The binding site on this DPH4 homolog from Obtectomera posed two chemical problems at once. A helix offered small nonpolar side chains and a histidine, while the neighbouring strands and loops were studded with carboxylates, which are costly to strip of water without a polar partner. A two-helix minibinder of 65 residues had to accommodate both surfaces.

Target sequence: MCEDIVDYYEILECDRAASYDELKKNYQRLALLLHPDRNENKQNDEKFLLLQKAWSVLRDPESRKQFDALLVCHDHSNLLLFETLSLSEMTFDETECGYSYPCRCSGLYFLEMSDANPPSVVVDCNECSFSIQVNIPQL

Starting binder: QLSKEELLEIIMNTMIQVHIRFMRKVRYAIRHNSKKEAARKIARYAREYERRMSELYRAQRNILQ

Here is the predicted structure of the unmutated complex.
């Protein structure tokens, strides 16, 4: 699963550099708007629980610090992952000894055979900032 | 709940992946472009690489404090 982290700053509608007071202010505003006593929409109940989770993590300095580190790692691992495909969907180039797949920007994703290691690899476009995840079967 | 050691391992593995992906782009740029065009692309990749590593080093420092 590519989406294994929820950005709690987005939930609180705050910048990642937000102060405690900014986070608290936005939490209080959103909690009032989404509180179950004011809404009968079941989707708002789920949003309210998520809001409470976001606040519980970001209000505490130690849990915020851990969350910020995980968020930074996630951003650098998978932020612009455009697509997930199997190795068989790529075109093999015998001359270059690797696999290619066209990017929407007209650039190319290229994966050398030596880098095609199970279970998967992330390949960057050679021209833009998009990437793909390539699932590589165990032989 | 992650231990400090587990979190530092995640940061380290992220740094390794950022480095591997950067080197892959550099190698391809050298093989498929003129010397001048490769240098231009590598300069762009290096600026992004340094930005990413700087953020990861900061995250690491914050955990160690």
């Amino acid at each position: 699963m590519c989406e294994d982290i929820v950005d709690y700053y987005e939930i609180l509608e705050c910048d990642r550099a937000a102060s405690y007071d900014e986070l608290k202010k936005n939490y209080q505003r959103l909690a009032l708007l989404l509180h179950p006593d004011r809404n009968e929409n079941k989707q708002n109940d789920e949003k309210f629980l998520l809001l409470q989770k976001a606040w519980s993590v970001l209000r505490d300095p130690e849990s915020r610090k851990q969350f910020d580190a995980l968020l930074v790692c996630h951003d650098h691992s998978n932020l612009l992952l455009f697509e997930t495909l199997s190795l068989s969907e790529m075109t093999f180039d015998e001359t270059e000894c690797g696999y290619s797949y066209p990017c929407r920007c007209s650039g190319l994703y290229f994966l050398e055979m030596s880098d095609a290691n199970p279970p998967s690899v992330v390949v960057d476009c050679n021209e833009c900032s998009f990437s793909i995840q390539v699932n590589i079967p165990q032989l | 709940q992650l231990s400090k050691e587990e979190l530092l391992e995640i940061i380290m593995n992220t740094m390794i992946q950022v480095h591997i992906r950067f080197m892959r782009k550099v190698r391809y740029a050298i093989r498929h472009n003129s010397k001048k065009e490769a240098a231009r692309k590598i300069a762009r990749y290096a600026r992004e690489y340094e930005r990413r590593m700087s953020e990861l080093y900061r995250a690491q420092r914050n955990i160690l404090q």

All structures and changes in binding were computed predictions, not laboratory measurements. Each candidate was compared with its parent, the best design up to that point. Among the residues named here, those numbered below 65 belong to the binder and the rest to the target.

## Candidate 1

In Val18Leu/Arg24Tyr, the original valine grazed target His76, while the arginine formed a salt bridge with Asp115 and hydrogen-bonded to the Val122 backbone. The variant was predicted to lose affinity and was dropped. Leu18 rested against His76 and Tyr24 against Asp115, but both of the arginine's polar links vanished, as did the bond from Arg21 to the Ser77 backbone. The added packing apparently could not offset these combined losses.

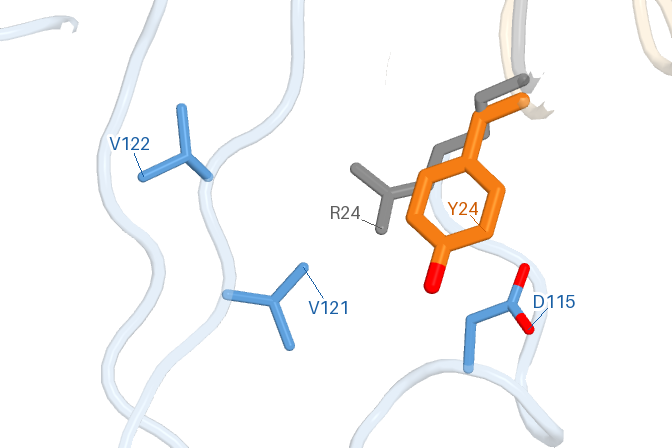
Arg24Tyr beside target Asp115 and Val122, with the old side chain gray, the new one orange and target residues blue. Dashes in these pictures mark polar contacts in a single prediction; the text counts only contacts that most of the models share.

## Candidate 2

Leu7Ala/Arg21Ala/Arg44Lys altered three contacts. Leu7 lay against target Gln66, Ala69 and Leu70, Arg21 paired with Asp124 and bonded to the His76 and Ser77 backbones, and Arg44 skimmed Glu127. With these substitutions, modelled engagement was worse than the parent's. Lys44 reached the Glu127 backbone, but Ala7 kept only Gln66 and Ala21 scarcely reached Asp124. Losing the Arg21 network probably contributed.

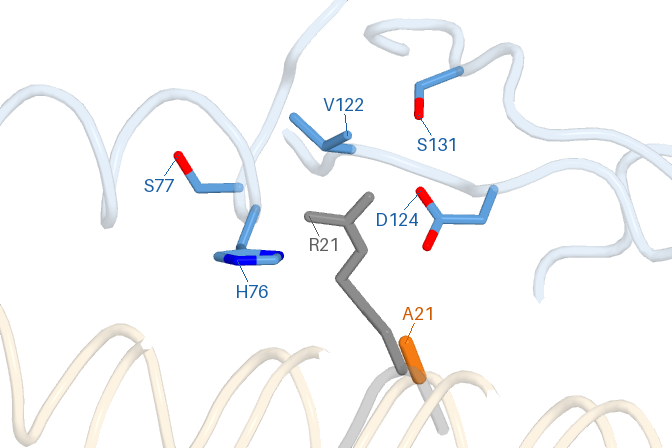
Arg21Ala with target His76, Ser77 and Asp124.

## Candidate 3

In Gln1Asn/Met12Glu/Tyr28Phe, only the tyrosine had substantial contacts, with target Phe110 and Asn126. The interface was predicted to bind about as before, so the parent stayed. Phe28 kept both contacts, suggesting that the hydroxyl was dispensable. Arg31 lost its salt bridge to Glu112 without evident cost.

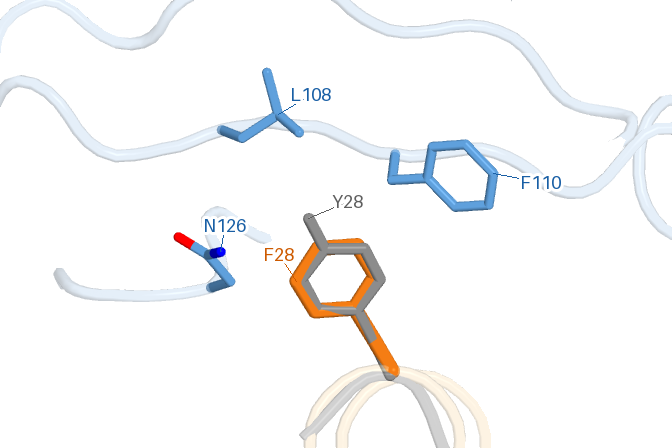
Tyr28Phe with target Leu108, Phe110 and Asn126.

## Candidate 4

Lys36Arg replaced a second-helix residue with no lasting target contact. The change seemed to do nothing for predicted binding and was not kept. Arg36 also found no partner and preserved the charge, which probably explained the tie.

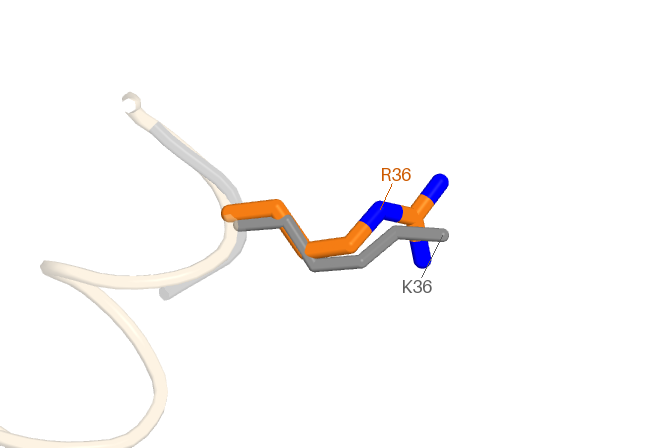
Lys36Arg, with no target residue near enough to draw.

## Candidate 5

Arg21Val/Arg51Lys/Glu55Arg replaced the partner of target Asp124, an arginine that brushed His76, and a glutamate hydrogen-bonded to His76. The computed outcome was a greatly destabilized complex. The binder could not be placed reliably, so its new contacts were unknown. Disrupting polar links on both helices together was a plausible cause.

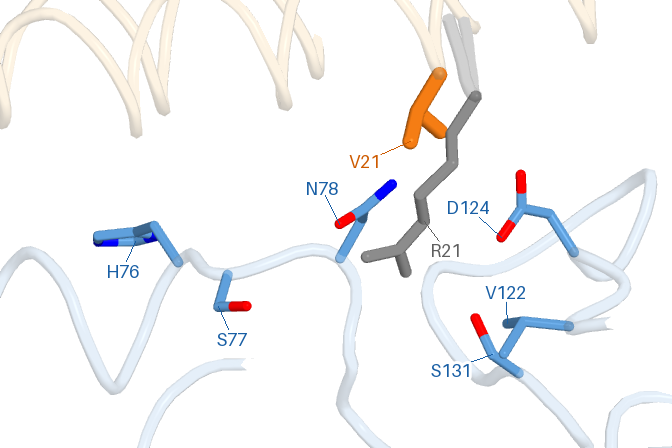
Arg21Val with target His76, Val122 and Asp124.

## Candidate 6

Asn62Ser changed a residue near the binder's C-terminus that lightly touched target Lys65. The variant was expected to keep roughly the parent's affinity and was not adopted. Ser62 packed against Lys65 and bonded to it through its own backbone, but these peripheral contacts apparently added little.

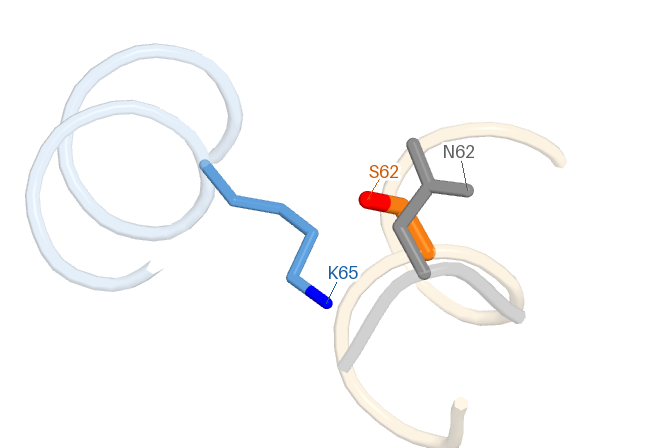
Asn62Ser beside target Lys65.

## Candidate 7

Arg21Met/Arg52Lys exchanged the arginine paired with target Asp124 and another lying against His76. With both in place, the target was engaged less well in the model. Lys52 retained the packing and Met21 still touched Asp124, but without a salt bridge or backbone hydrogen bonds. Length alone seemed insufficient at position 21.

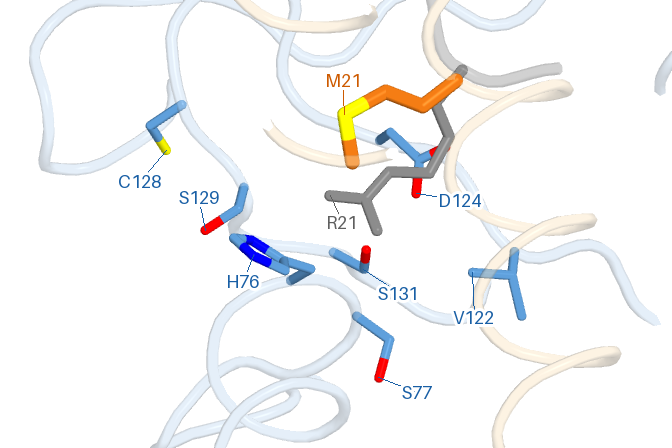
Arg21Met with target His76, Ser77 and Asp124.

## Candidate 8

Leu7Glu/Arg27Leu replaced a leucine on the target helix and an arginine that bridged to Glu112 and Asp115. This interface was predicted to bind far worse, and no dependable arrangement emerged. Charge beside a nonpolar patch, a hydrocarbon beside two carboxylates, or both could have been responsible.

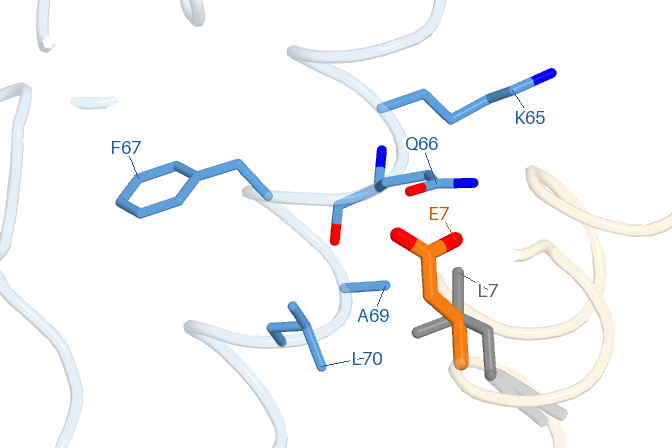
Leu7Glu, laid onto the parent's pose, near target Gln66, Ala69 and Leu70.

## Candidate 9

In Ile20Arg/Lys41Arg/Ala59Val, the isoleucine had no steady partner, the lysine paired with target Glu127, and the alanine touched Ala69. The changes seemed to help predicted binding, and this candidate became the parent. Arg20 remained unengaged, Arg41 kept the salt bridge, and Val59 reached Val72 as well as Ala69, although Arg31 lost Glu112. Broader nonpolar packing was a likely explanation, but valine was never tested alone.

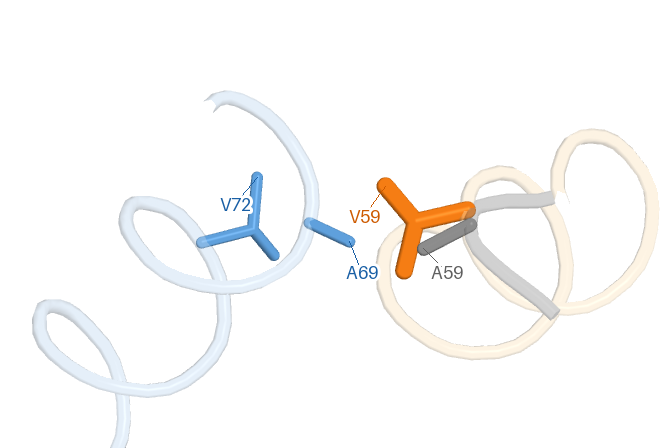
Ala59Val with target Ala69 and Val72.

## Candidate 10

Leu7Val/Asn62Pro changed the leucine on target Gln66, Ala69 and Leu70, and an asparagine that now packed against and bonded to Lys65. The pair stabilized the modelled complex and was carried forward. Val7 touched only Gln66, Pro62 kept only the packing, and Ile11 gained Ala69, while Leu56 and Ile63 each lost a contact. These mostly reduced contacts did not explain the gain.

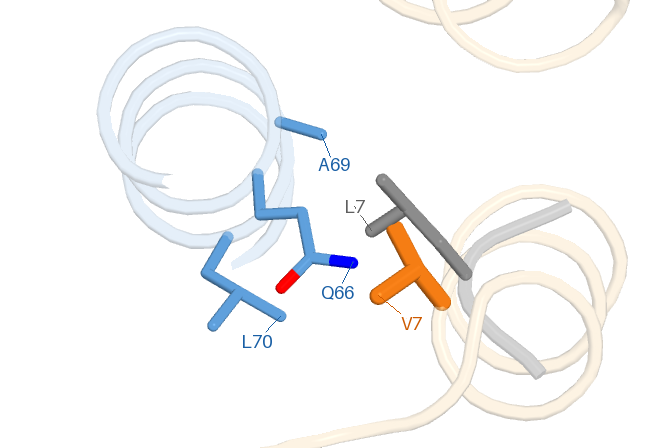
Leu7Val with target Gln66, Ala69 and Leu70.

## Candidate 11

In Gln1Thr/Val18His/Arg52Thr, the glutamine grazed target Gln66, the valine grazed His76, and the arginine lay against His76. Predicted affinity stayed near that of the parent, which was retained. Thr1 had no steady contact, while His18 and Thr52 both met His76. A new bond from His18 to the His76 backbone may have balanced the loss of Leu56 packing against Val72 and His76.

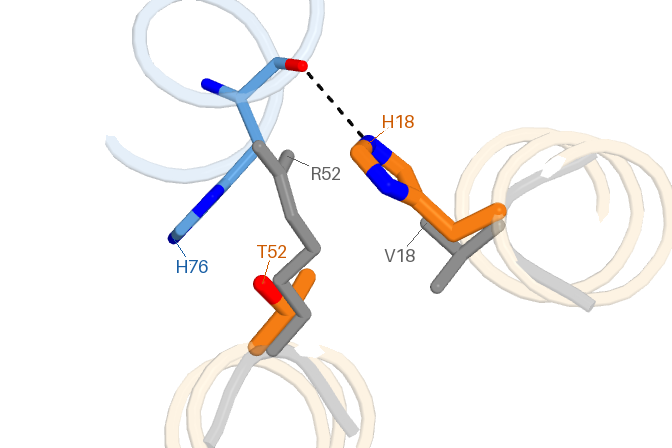
Arg52Thr and Val18His around target His76.

## Candidate 12

Leu56Met/Ile63Pro replaced a leucine resting on target Val72 and His76 and an isoleucine skimming Lys65 and Ala69. With these in place, predicted engagement worsened. Met56 kept His76 but lost Val72, and Pro63 only brushed Lys65. Poorer packing or a second consecutive proline distorting the helix end could have been the cause.

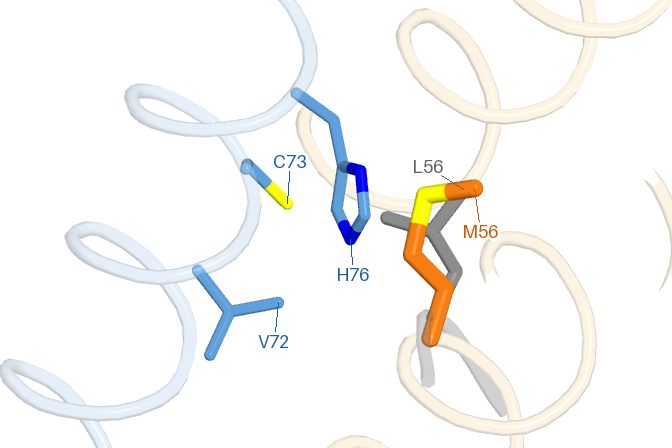
Leu56Met with target Val72, Cys73 and His76.

## Candidate 13

Glu55Asp shortened a side chain that touched target Val72 and hydrogen-bonded to His76. The interface was predicted to bind better, making this the parent. Asp55 kept the hydrogen bond and now packed against His76, while Leu56 traded Val72 for Cys73. Removing one methylene probably let the carboxylate fit more snugly beside the histidine.

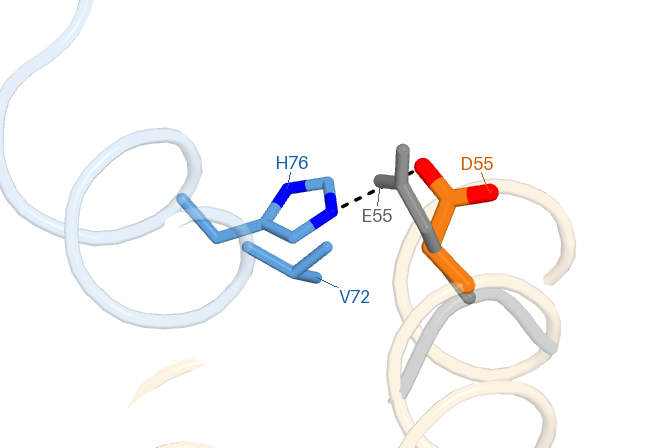
Glu55Asp with target Val72 and His76.

## Candidate 14

Arg24Gln removed an arginine that touched target Leu111, paired with Asp115 and bonded to the Val122 backbone. The change seemed neutral in the prediction and was not kept. Gln24 bonded to the Phe110 backbone and lay against Leu111 and Glu112, while Arg20 took over the Val122 bond. This compensation, absent with Tyr24, may have made the salt bridge expendable.

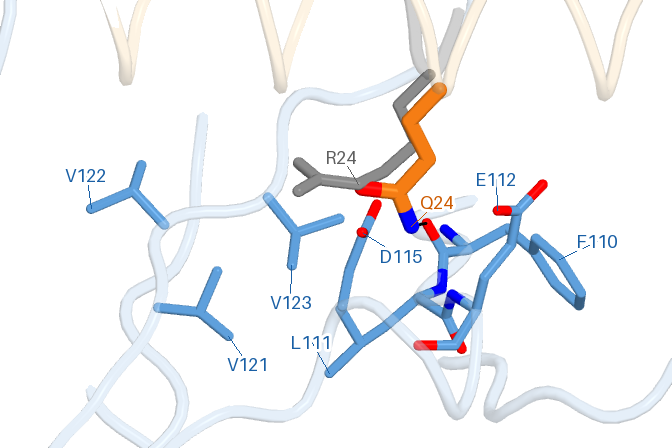
Arg24Gln with target Phe110, Leu111, Asp115 and Val122.

## Candidate 15

Gln17Glu/Arg24Gln/Arg52Gln repeated that substitution, also changing an unengaged glutamine and an arginine that now both touched target His76 and bonded to its backbone. The computed outcome was a less stable complex. Gln24 again bonded to Phe110, and Arg20 engaged Asp115 and Val122, but Gln52 lacked the backbone bond and Arg21 lost its packing against Asp124. Those losses, or the charge of Glu17 near an acidic surface, probably mattered, since Arg24Gln alone was tolerated.

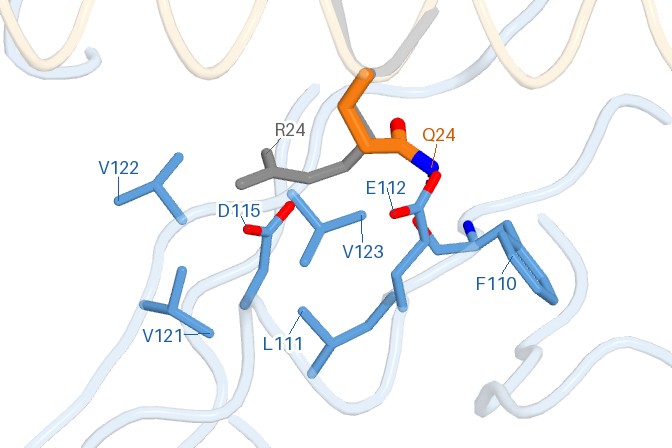
Arg24Gln with target Phe110, Glu112 and Val122.

## Candidate 16

In Arg21Lys/Tyr28Leu/His32Tyr, the arginine linked target His76, Val122 and Asp124, the tyrosine covered Phe110 and Asn126, and the histidine bonded to Glu96. Predicted affinity fell sharply. Lys21 held only Asp124, Leu28 held only Phe110, and Tyr32 turned to Asp93 and Leu108. Arg24 also left Asp115 for Asp124. Lysine probably could not reproduce the branched hydrogen bonding of arginine, though all three substitutions may have contributed.

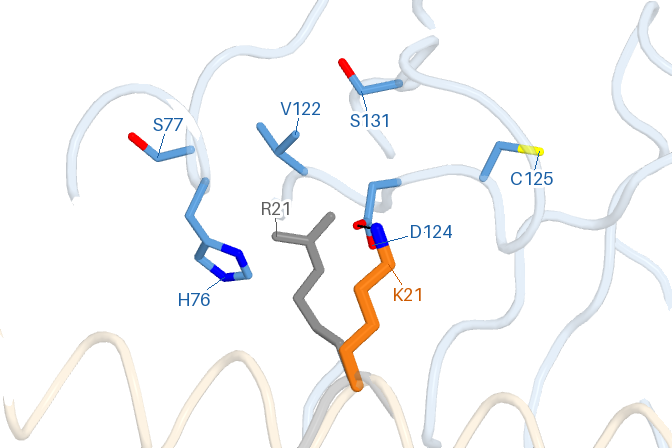
Arg21Lys with target His76, Val122 and Asp124.

## Candidate 17

Arg52His replaced the second-helix arginine that lay against target His76 and bonded to its backbone. With histidine in place, the target was predicted to be engaged less well. His52 still touched and hydrogen-bonded to His76, but no longer to its backbone, and Arg21 and Arg24 each lost a packing contact. The backbone bond may have mattered in this parent; the tolerated Thr52 had come with His18, which supplied one.

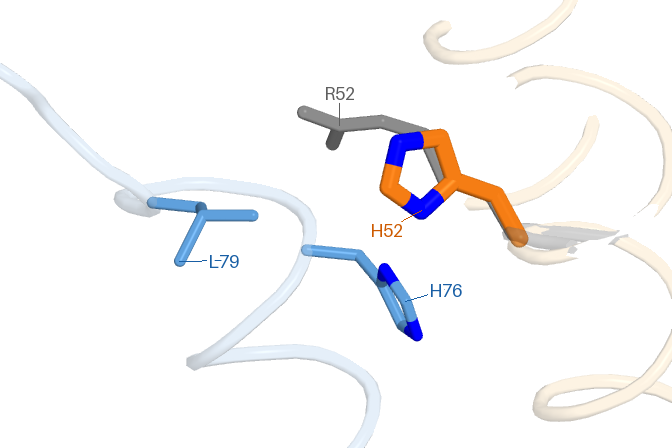
Arg52His with target His76 and Leu79.

## What the predictions favored

The best design was candidate 13, carrying Leu7Val/Ile20Arg/Lys41Arg/Glu55Asp/Ala59Val/Asn62Pro. Its interface was modelled with confidence and predicted to bind far better than the starting one.

Final binder: QLSKEEVLEIIMNTMIQVHRRFMRKVRYAIRHNSKKEAARRIARYAREYERRMSDLYRVQRPILQ

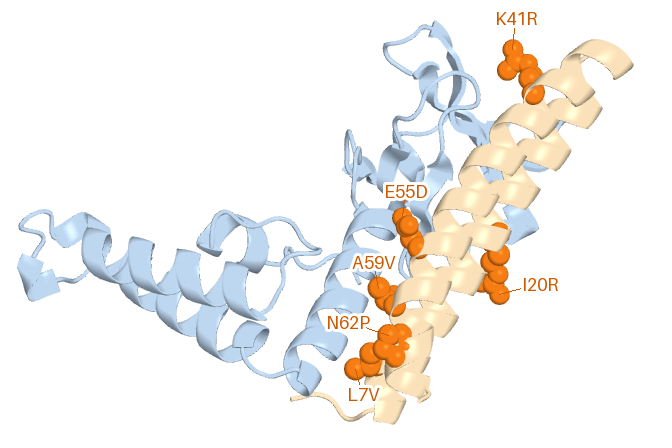
The final complex, with the target pale blue, the binder pale orange and substituted side chains as orange spheres.

Against the acidic surface, the predictions favored long, positively charged hydrogen-bond donors. Arg21 joined target Asp124 to the His76 backbone, and every candidate replacing it fared worse, although each carried other substitutions. Arg24, Arg27, Arg31 and Arg41 met further carboxylates, with glutamine tolerated at 24 alongside Arg20. An aromatic ring at 28 covered Phe110 and Asn126, and His32 bonded to Glu96.

Along the target helix, they favored nonpolar residues at binder positions 7, 10, 11, 56 and 59, with Arg52 and a short carboxylate at 55 holding His76. They argued against histidine at 52 and, less certainly because the substitutions came in groups, against charge at 7, hydrophobic replacements for the arginines at 21, 24 and 27, and a second proline at 63.